# Tuning a nanobody against a sulfhydryl oxidase

The target is a sulfhydryl oxidase from Heterotrichida, possibly a single domain of the full protein. The site is a helical surface together with its neighbouring loops.

Target sequence: MDCGEDICEEAHIPKTIYKGGNEIPCPPSKQSIGRFGWGLLHTIAAHYPDDPSDDWKDKHQRFIHAFSRTFPCKSCGYHFHQMIKEKPPKLENREQISVWTCEMHNEINAMLNKPVFPCTLESLDLRWRKGKPPCTATINNL

Starting nanobody: EVQLVESGGGLVQAGGSLRLSCVASGISIDKNLLAWYRQPPGNERDWVATITKRGTNYADSVKGRFTVSRDNAKNTLYLQMNSLEPEDTATYYCWDQRYNIWGQGTLVTVSS

Backbone model:
């Protein structure tokens, strides 16, 4: 998905501002905000019901559109919003929204010269829901 | 009915060139996000190159040596591989995001 830039590349930007005996993180970079946004969307998709109510579909439809319009990276949000118009969210079940989110993410990654990922539910669940042994305790709290 | 079929793999000497083809049937590839992946023996499938309606992207390990392209008239995706190295030895797969389908793969072996 996104590169692990927050782990690998934070050396180019100060990570914290020390103030009053506490470390205060720097404001997120554009790249970090994008990564946070995709992480949230993928996690929402991973935990979406297999058989959602009509109300739940409507809430997600409204959320995704509002998110795309208010995202603080103007260029990132503009492209995402335009893509949503062309290919609306697929909200019928968890698999559809997970694959849809992955496909949207791939389109943006291609624009940013980043790798694309195969959008299978198995690979998406590994990355965003199930994880591997070091991660599994954390996922169980959702 | 809907399928991708790769071809053009084989044995080639280091420094050589090879062109892979991925022919689509039952679907149109026009404007689709298409990608090449490769799986070295005993390893996971790695991304190689992407082509979209907006352009092309490449993994760092192949930039300047590989070129992805498509021919909409022939409904075919290509991977031109130049300056091949033994590390390029792998089974190469094409993938169409729109239909989420893979080809069967074509083996490329680069000898020293």
């Amino acid at each position: 998905m996104d590169c692990g830039e927050d782990i690998c590349e934070e050396a180019h930007i100060p990570k914290t501002i020390y103030k009053g005996g506490n470390e205060i993180p720097c404001p997120p970079s554009k790249q970090s905000i994008g990564r946070f946004g995709w992480g949230l969307l993928h996690t929402i998709a991973a935990h979406y019901p297999d058989d959602p109510s009509d109300d739940w579909k409507d809430k997600h439809q409204r959320f995704i559109h509002a998110f795309s319009r208010t995202f603080p990276c103007k260029s990132c949000g503009y492209h995402f919003h335009q893509m949503i118009k062309e290919k609306p969210p697929k909200l019928e079940n968890r698999e559809q929204i997970s694959v849809w989110t992955c496909e949207m993410h791939n389109e943006i990654n291609a624009m940013l010269n980043k790798p694309v990922f195969p959008c299978t539910l198995e690979s998406l669940d590994l990355r965003w829901r199930k994880g591997k042994p070091p991660c599994t305790a954390t996922i169980n709290n959702l | 009915e809907v399928q991708l079929v790769e071809s053009g793999g084989g044995l080639v000497q280091a420094g050589g060139s090879l062109r892979l083809s991925c022919v689509a049937s039952g679907i149109s590839i026009d404007k689709n996000l298409l990608a090449w992946y490769r799986q070295p023996p005993g390893n996971e499938r790695d991304w190689v190159a992407t082509i979209t309606k907006r352009g092309t992207n490449y993994a760092d390990s192949v930039k300047g040596r590989f070129t992805v392209s498509r021919d909409n008239a022939k409904n075919t995706l290509y991977l031109q591989m130049n300056s091949l190295e033994p590390e390029d030895t792998a089974t190469y797969y094409c993938w169409d995001q729109r239909y989420n389908i893979w080809g069967q793969g074509t083996l490329v072996t680069v000898s020293s």

Numbering runs sequentially along each chain, without an antibody scheme. Every structure and binding effect here is a computed prediction, not an experimental finding.

At the outset, binder L33 and Q97 lie against the helix carrying target N106 and E107, while binder Y37, W47 and W95 cover the target loop from K114 to P118. Each variant is compared with the parent sequence, meaning the best design so far.

## 1. Positions 50 and 56

The binder with T to H at position 50 and T to L at position 56 is predicted to underperform the parent sequence badly. In CDR2, T50 only grazes target V116, and T56 makes no lasting contact. The variant has no reliable placement on the target. Histidine may be too bulky here, but the swaps cannot be separated.

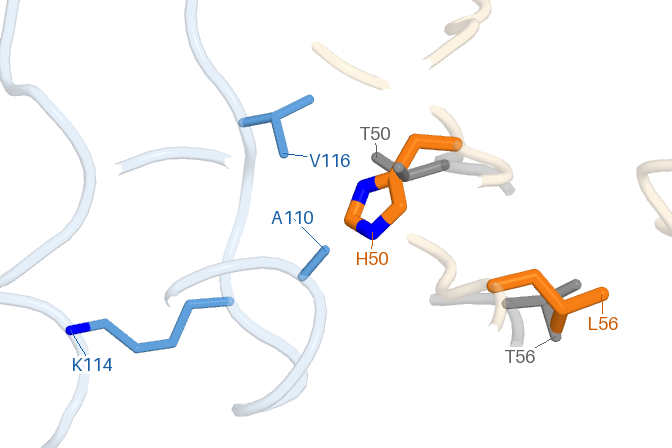
T to H at position 50 and T to L at position 56 near target A110, K114 and V116, with old side chains gray, new ones orange and target residues blue. Dashes in these pictures mark polar contacts in a single prediction; only those that persist from model to model count as bonds in the text.

## 2. Positions 35 and 56

The variant with A to Y at position 35 and T to L at position 56 probably binds far worse, by prediction. A35, in CDR1, just reaches target V116, and the variant does not dock convincingly. Tyrosine may overfill the space, although L56 is common to both failures and could be responsible.

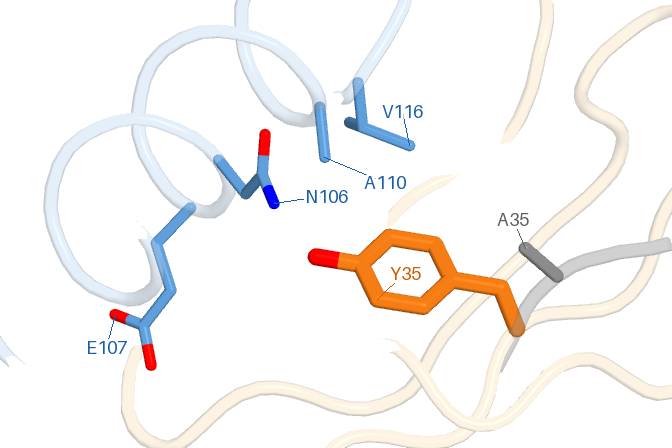
A to Y at position 35 near target N106, E107, A110 and V116.

## 3. Positions 54 and 97

With R to E at position 54 and Q to N at position 97, the binder is expected to hold the target much more loosely. R54, in CDR2, rests on target M111. Q97, in CDR3, lies against target E103 and N106 and hydrogen bonds to N106 and E107. With the charge reversed at one position and the amide shortened at the other, no trustworthy pose emerges.

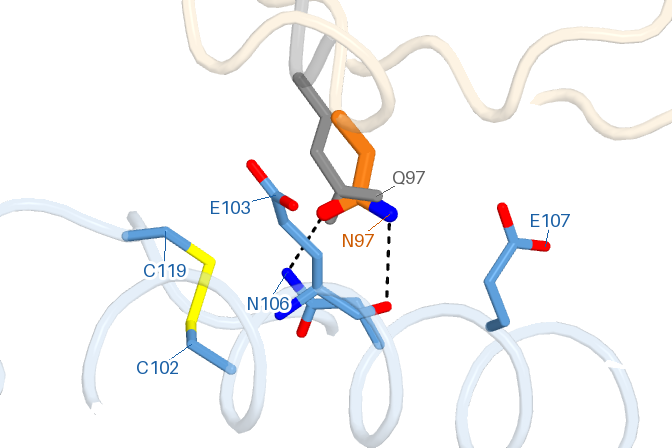
Q to N at position 97 near target C102, E103, N106, E107 and C119.

## 4. Position 97

Q to N at position 97, on its own, greatly weakens predicted binding. The pose is again uncertain, so this swap is enough to account for the previous result. Asparagine is one methylene shorter, and in this setting it probably cannot reach glutamine's partners.

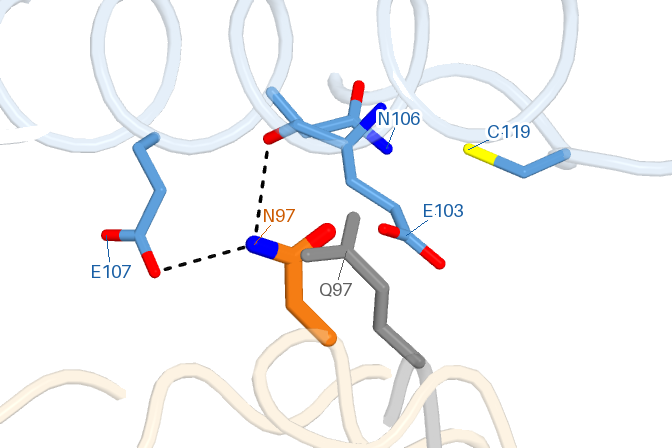
Q to N at position 97 near target E103, N106, E107 and C119.

## 5. Positions 95, 97 and 98

For W to Y at position 95, Q to N at position 97 and R to G at position 98, the computed call is far better. The nanobody shifts on the target. Where W95 lay on target F117 and P118, Y95 touches C119 and hydrogen bonds to E103, as its hydroxyl allows. N97 bonds to target N106 and E107, as glutamine did, and also to the E103 backbone. R98 only brushed target E103, whereas the G98 backbone bonds to K87.

Binder Y37 moves its backbone-directed hydrogen bond from target V116 to F117, binder L33 trades V116 for A110, and binder K53 loses its salt bridge to E86. The asparagine that failed alone is now accommodated, presumably because its changed neighbours let CDR3 sit differently. No single swap can take the credit, and all three enter the parent sequence.

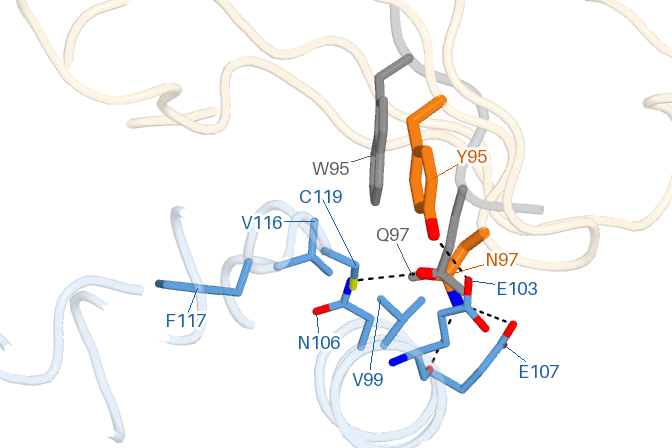
Q to N at position 97 and W to Y at position 95 near target V99, E103, N106, E107, V116, F117 and C119.

## 6. Positions 52 and 56

The binder with T to I at position 52 and T to N at position 56 falls far short of the parent sequence in the prediction. I52 sits against target A110, which threonine only skimmed, and position 56 still has no steady partner. The bond from binder G98 to target K87 disappears, but these small changes do not explain so large a drop.

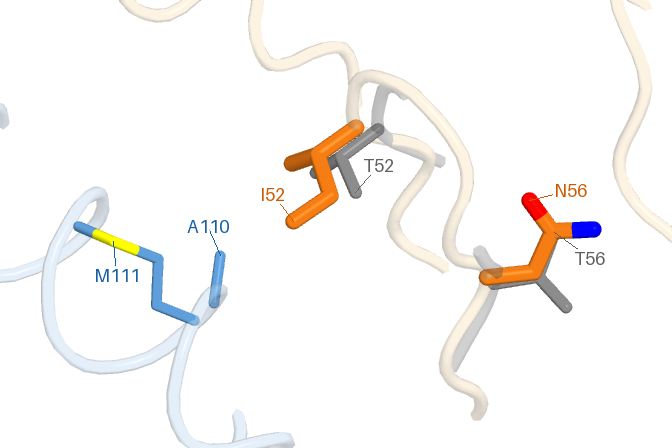
T to I at position 52 and T to N at position 56 near target A110 and M111.

## 7. Positions 33 and 95

The variant with L to G at position 33 and Y to S at position 95 is modelled as binding far worse. L33, in CDR1, covers target N106, E107 and A110, while Y95 reaches E103 and C119. No dependable pose remains, plausibly because both swaps strip bulk from the interface.

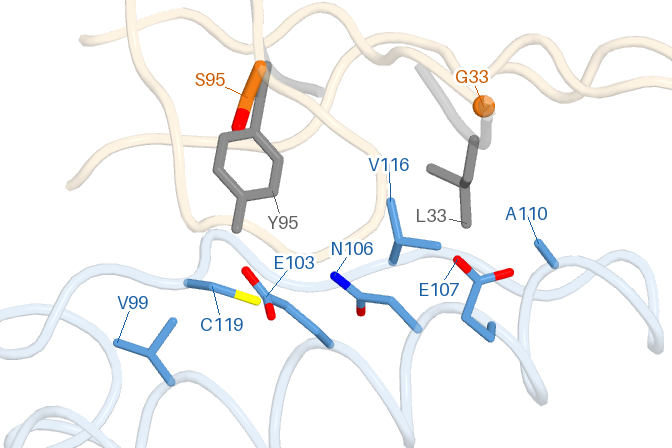
L to G at position 33 and Y to S at position 95, laid onto the earlier pose, near target V99, E103, N106, E107, A110, V116 and C119.

## 8. Positions 57 and 97

With N to H at position 57 and N to G at position 97, the predicted grip is much looser. N57 hydrogen bonds to the backbone of target N113, and N97 ties together E103, N106 and E107. Both amides are gone and the variant cannot be placed with confidence. Either loss could be the cause.

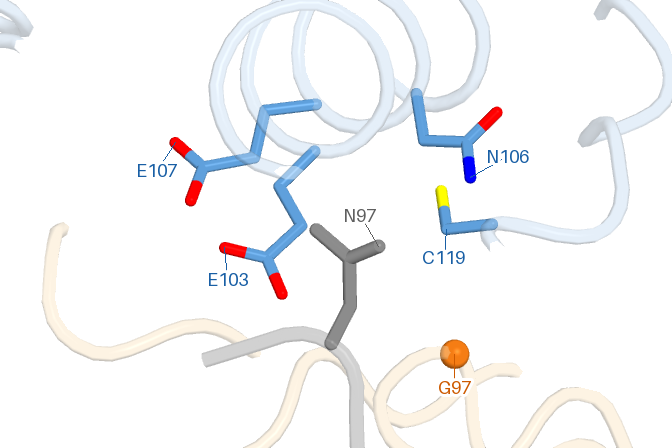
N to G at position 97 near target E103, N106, E107 and C119.

## 9. Position 95

Y to K at position 95 sharply weakens modelled binding. Lysine might seem a natural partner for target E103, yet the variant finds no settled pose. I infer that a flexible, charged chain cannot replace a ring that lies against target C119 while holding a hydroxyl in place.

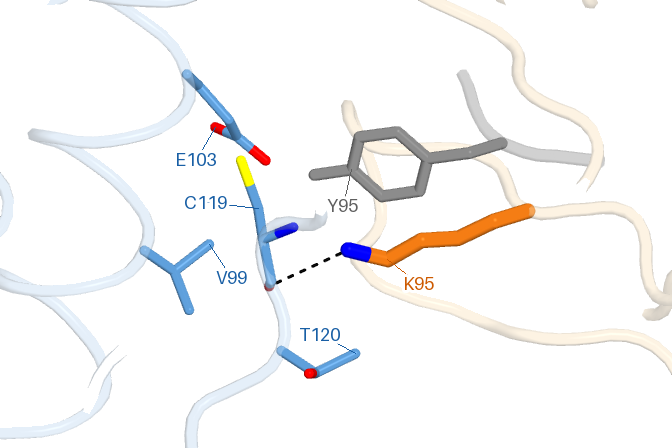
Y to K at position 95 near target V99, E103, C119 and T120.

## 10. Positions 33, 95 and 98

For L to Y at position 33, Y to F at position 95 and G to S at position 98, the predicted verdict is far worse. The docking is unresolved. Tyrosine could crowd the helix where leucine fits, phenylalanine lacks the hydroxyl for target E103, and serine may restrict the backbone that bonds to K87. Their shares are unknown.

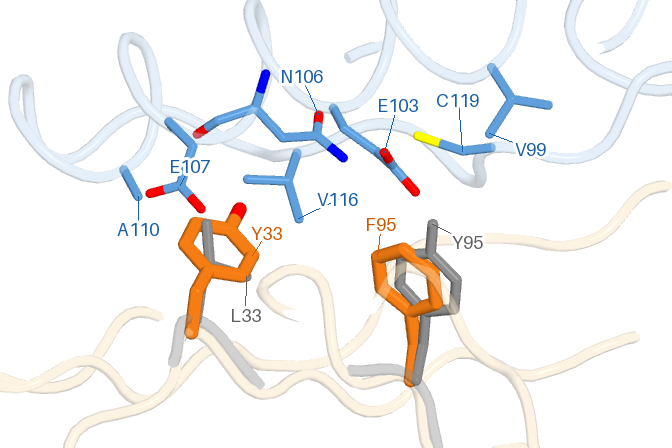
L to Y at position 33 and Y to F at position 95, laid onto the earlier pose, near target V99, E103, N106, E107, A110, V116 and C119.

## 11. Position 35

The binder with A to I at position 35 is predicted to outbind the parent sequence. Alanine scarcely reached target V116, but isoleucine nestles against it, probably filling a hydrophobic gap. Binder Y37 also gains contact with V116, and binder Y95 with E103. Target K87 now bonds to binder N32 instead of G98, while binder N97 loses its bond to E107 and binder N100 its packing against E103. I35 is carried forward.

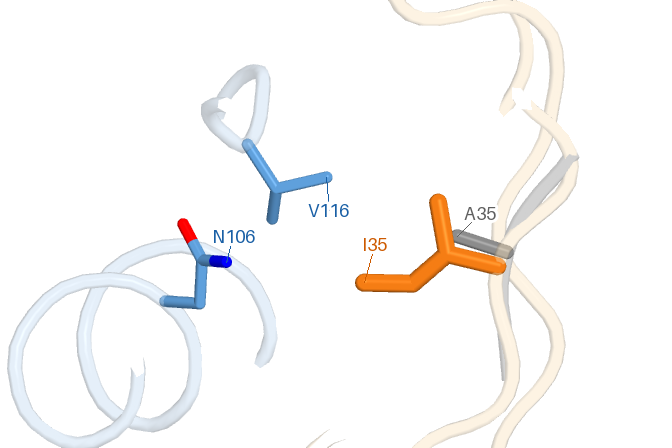
A to I at position 35 near target N106 and V116.

## 12. Positions 32 and 54

The variant with N to H at position 32 and R to L at position 54 is expected to bind better. H32 gives up asparagine's hydrogen bond to target K87, and L54, like the arginine before it, only brushes M111. Binder Y99 now leans on K87, while binder L33 leaves N106. The contacts offer no clear reason for the gain. Both swaps join the parent sequence.

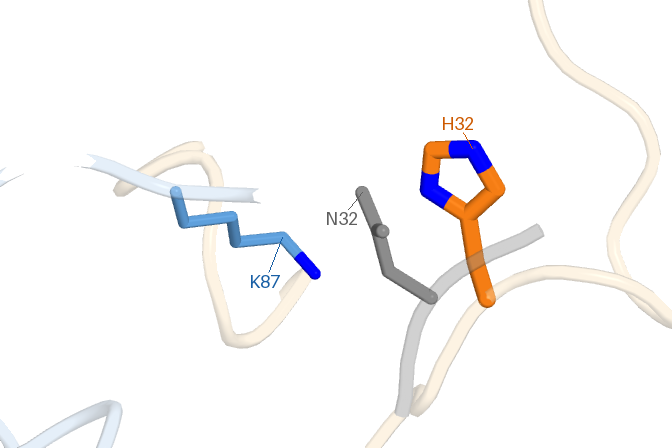
N to H at position 32 near target K87.

## 13. Positions 33 and 97

With L to F at position 33 and N to H at position 97, modelled binding is much looser. L33 lies on target E107 and A110, and N97 bonds to N106 and the E103 backbone. The variant has no credible pose, perhaps because one or both rings are too large to sit against the helix.

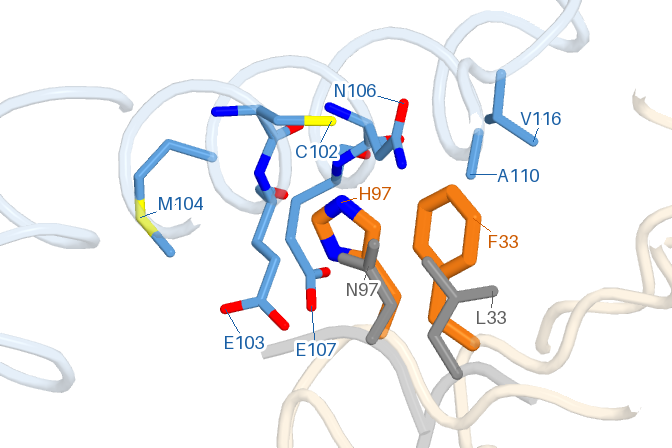
N to H at position 97 and L to F at position 33, laid onto the earlier pose, near target C102, E103, M104, N106, E107, A110 and V116.

## 14. Positions 98 and 99

G to D at position 98 with Y to G at position 99 weakens predicted binding. In the parent sequence, the backbones of binder G98, Y99 and N100 all hydrogen bond to target E103. Those bonds go, as does the packing of binder Y99 against target K87 and of binder N100 against target V99. D98 forms a salt bridge with target K87 but sits near the like charge of E107, and the bridge evidently does not cover the losses.

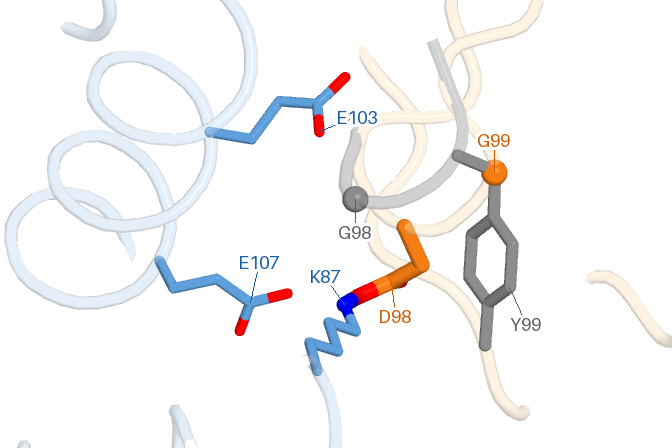
G to D at position 98 and Y to G at position 99 near target K87, E103 and E107.

## 15. Position 98

For G to R at position 98, which restores the starting residue, the computed call is far worse. The backbone here bonds to target K87 instead of E103, and binder Y99 comes off K87. Binder L33 regains target N106, to no avail. This suggests that glycine contributed to the gain in variant 5.

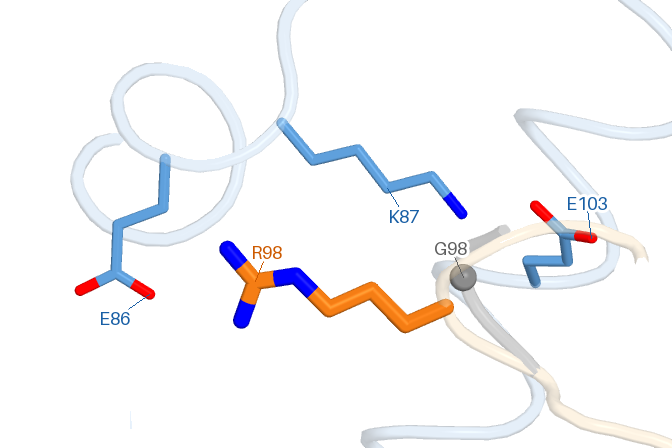
G to R at position 98 near target E86, K87 and E103.

## 16. Position 98

The binder with G to N at position 98 is predicted to underperform the parent sequence. Again the backbone switches from target E103 to K87. Binder L33, N97 and N100 add contacts, but Y95 loses its packing against E103 and Y99 against K87. Acidic, basic and neutral replacements all lose the same bond, so the loop probably needs glycine's small size or backbone freedom.

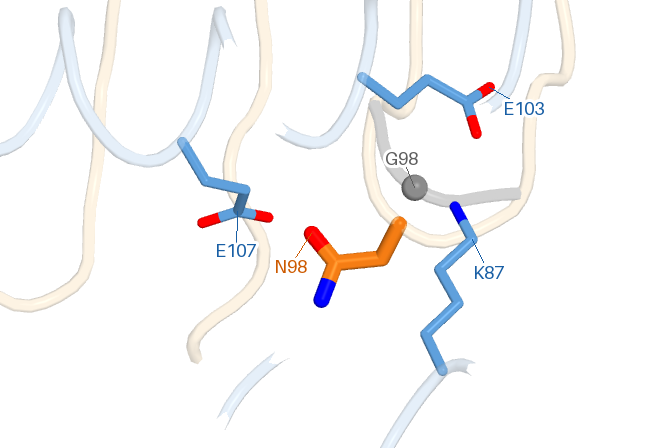
G to N at position 98 near target K87, E103 and E107.

## What this target wants

The best design is variant 12, predicted to bind far better than the start and with a confidently modelled interface. It carries H32, I35, L54, Y95, N97 and G98.

Final nanobody: EVQLVESGGGLVQAGGSLRLSCVASGISIDKHLLIWYRQPPGNERDWVATITKLGTNYADSVKGRFTVSRDNAKNTLYLQMNSLEPEDTATYYCYDNGYNIWGQGTLVTVSS

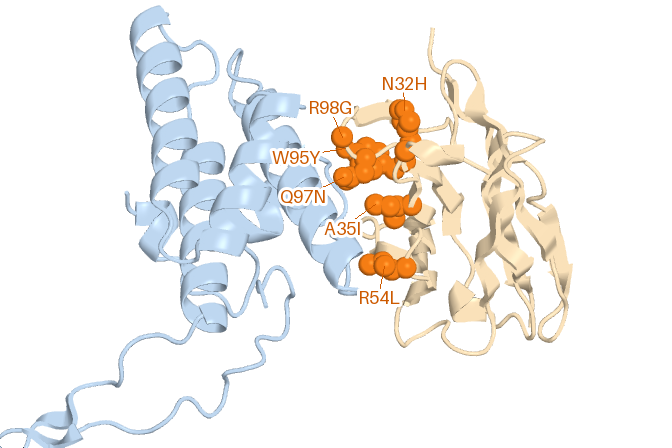
The whole final complex, with the target pale blue, the binder pale orange and side chains that differ from the start as orange spheres.

The predictions favor a CDR3 organised around target E103. That means tyrosine at binder position 95, a small amide at 97 that also bonds to target N106, and glycine at 98, with the backbone from 98 to 100 hydrogen bonding to the glutamate. Asparagine at 97 is favored only alongside its changed neighbours.

They also favor medium aliphatic side chains in CDR1: leucine at 33 against target E107 and A110, and isoleucine at 35 against V116. Binder Y37, R45 and W47 cover the target loop from P115 to P118, binder N57 bonds to the N113 backbone, and binder E44 pairs with K132. Of these, only N57 was varied, and never alone.

The clearest things to avoid are lysine at 95 and a side chain at 98. Rings at 33, 35, 50 or 97, glycine at 33 or 97, and swaps at 56 also fare poorly in the predictions, though always in combination with other changes.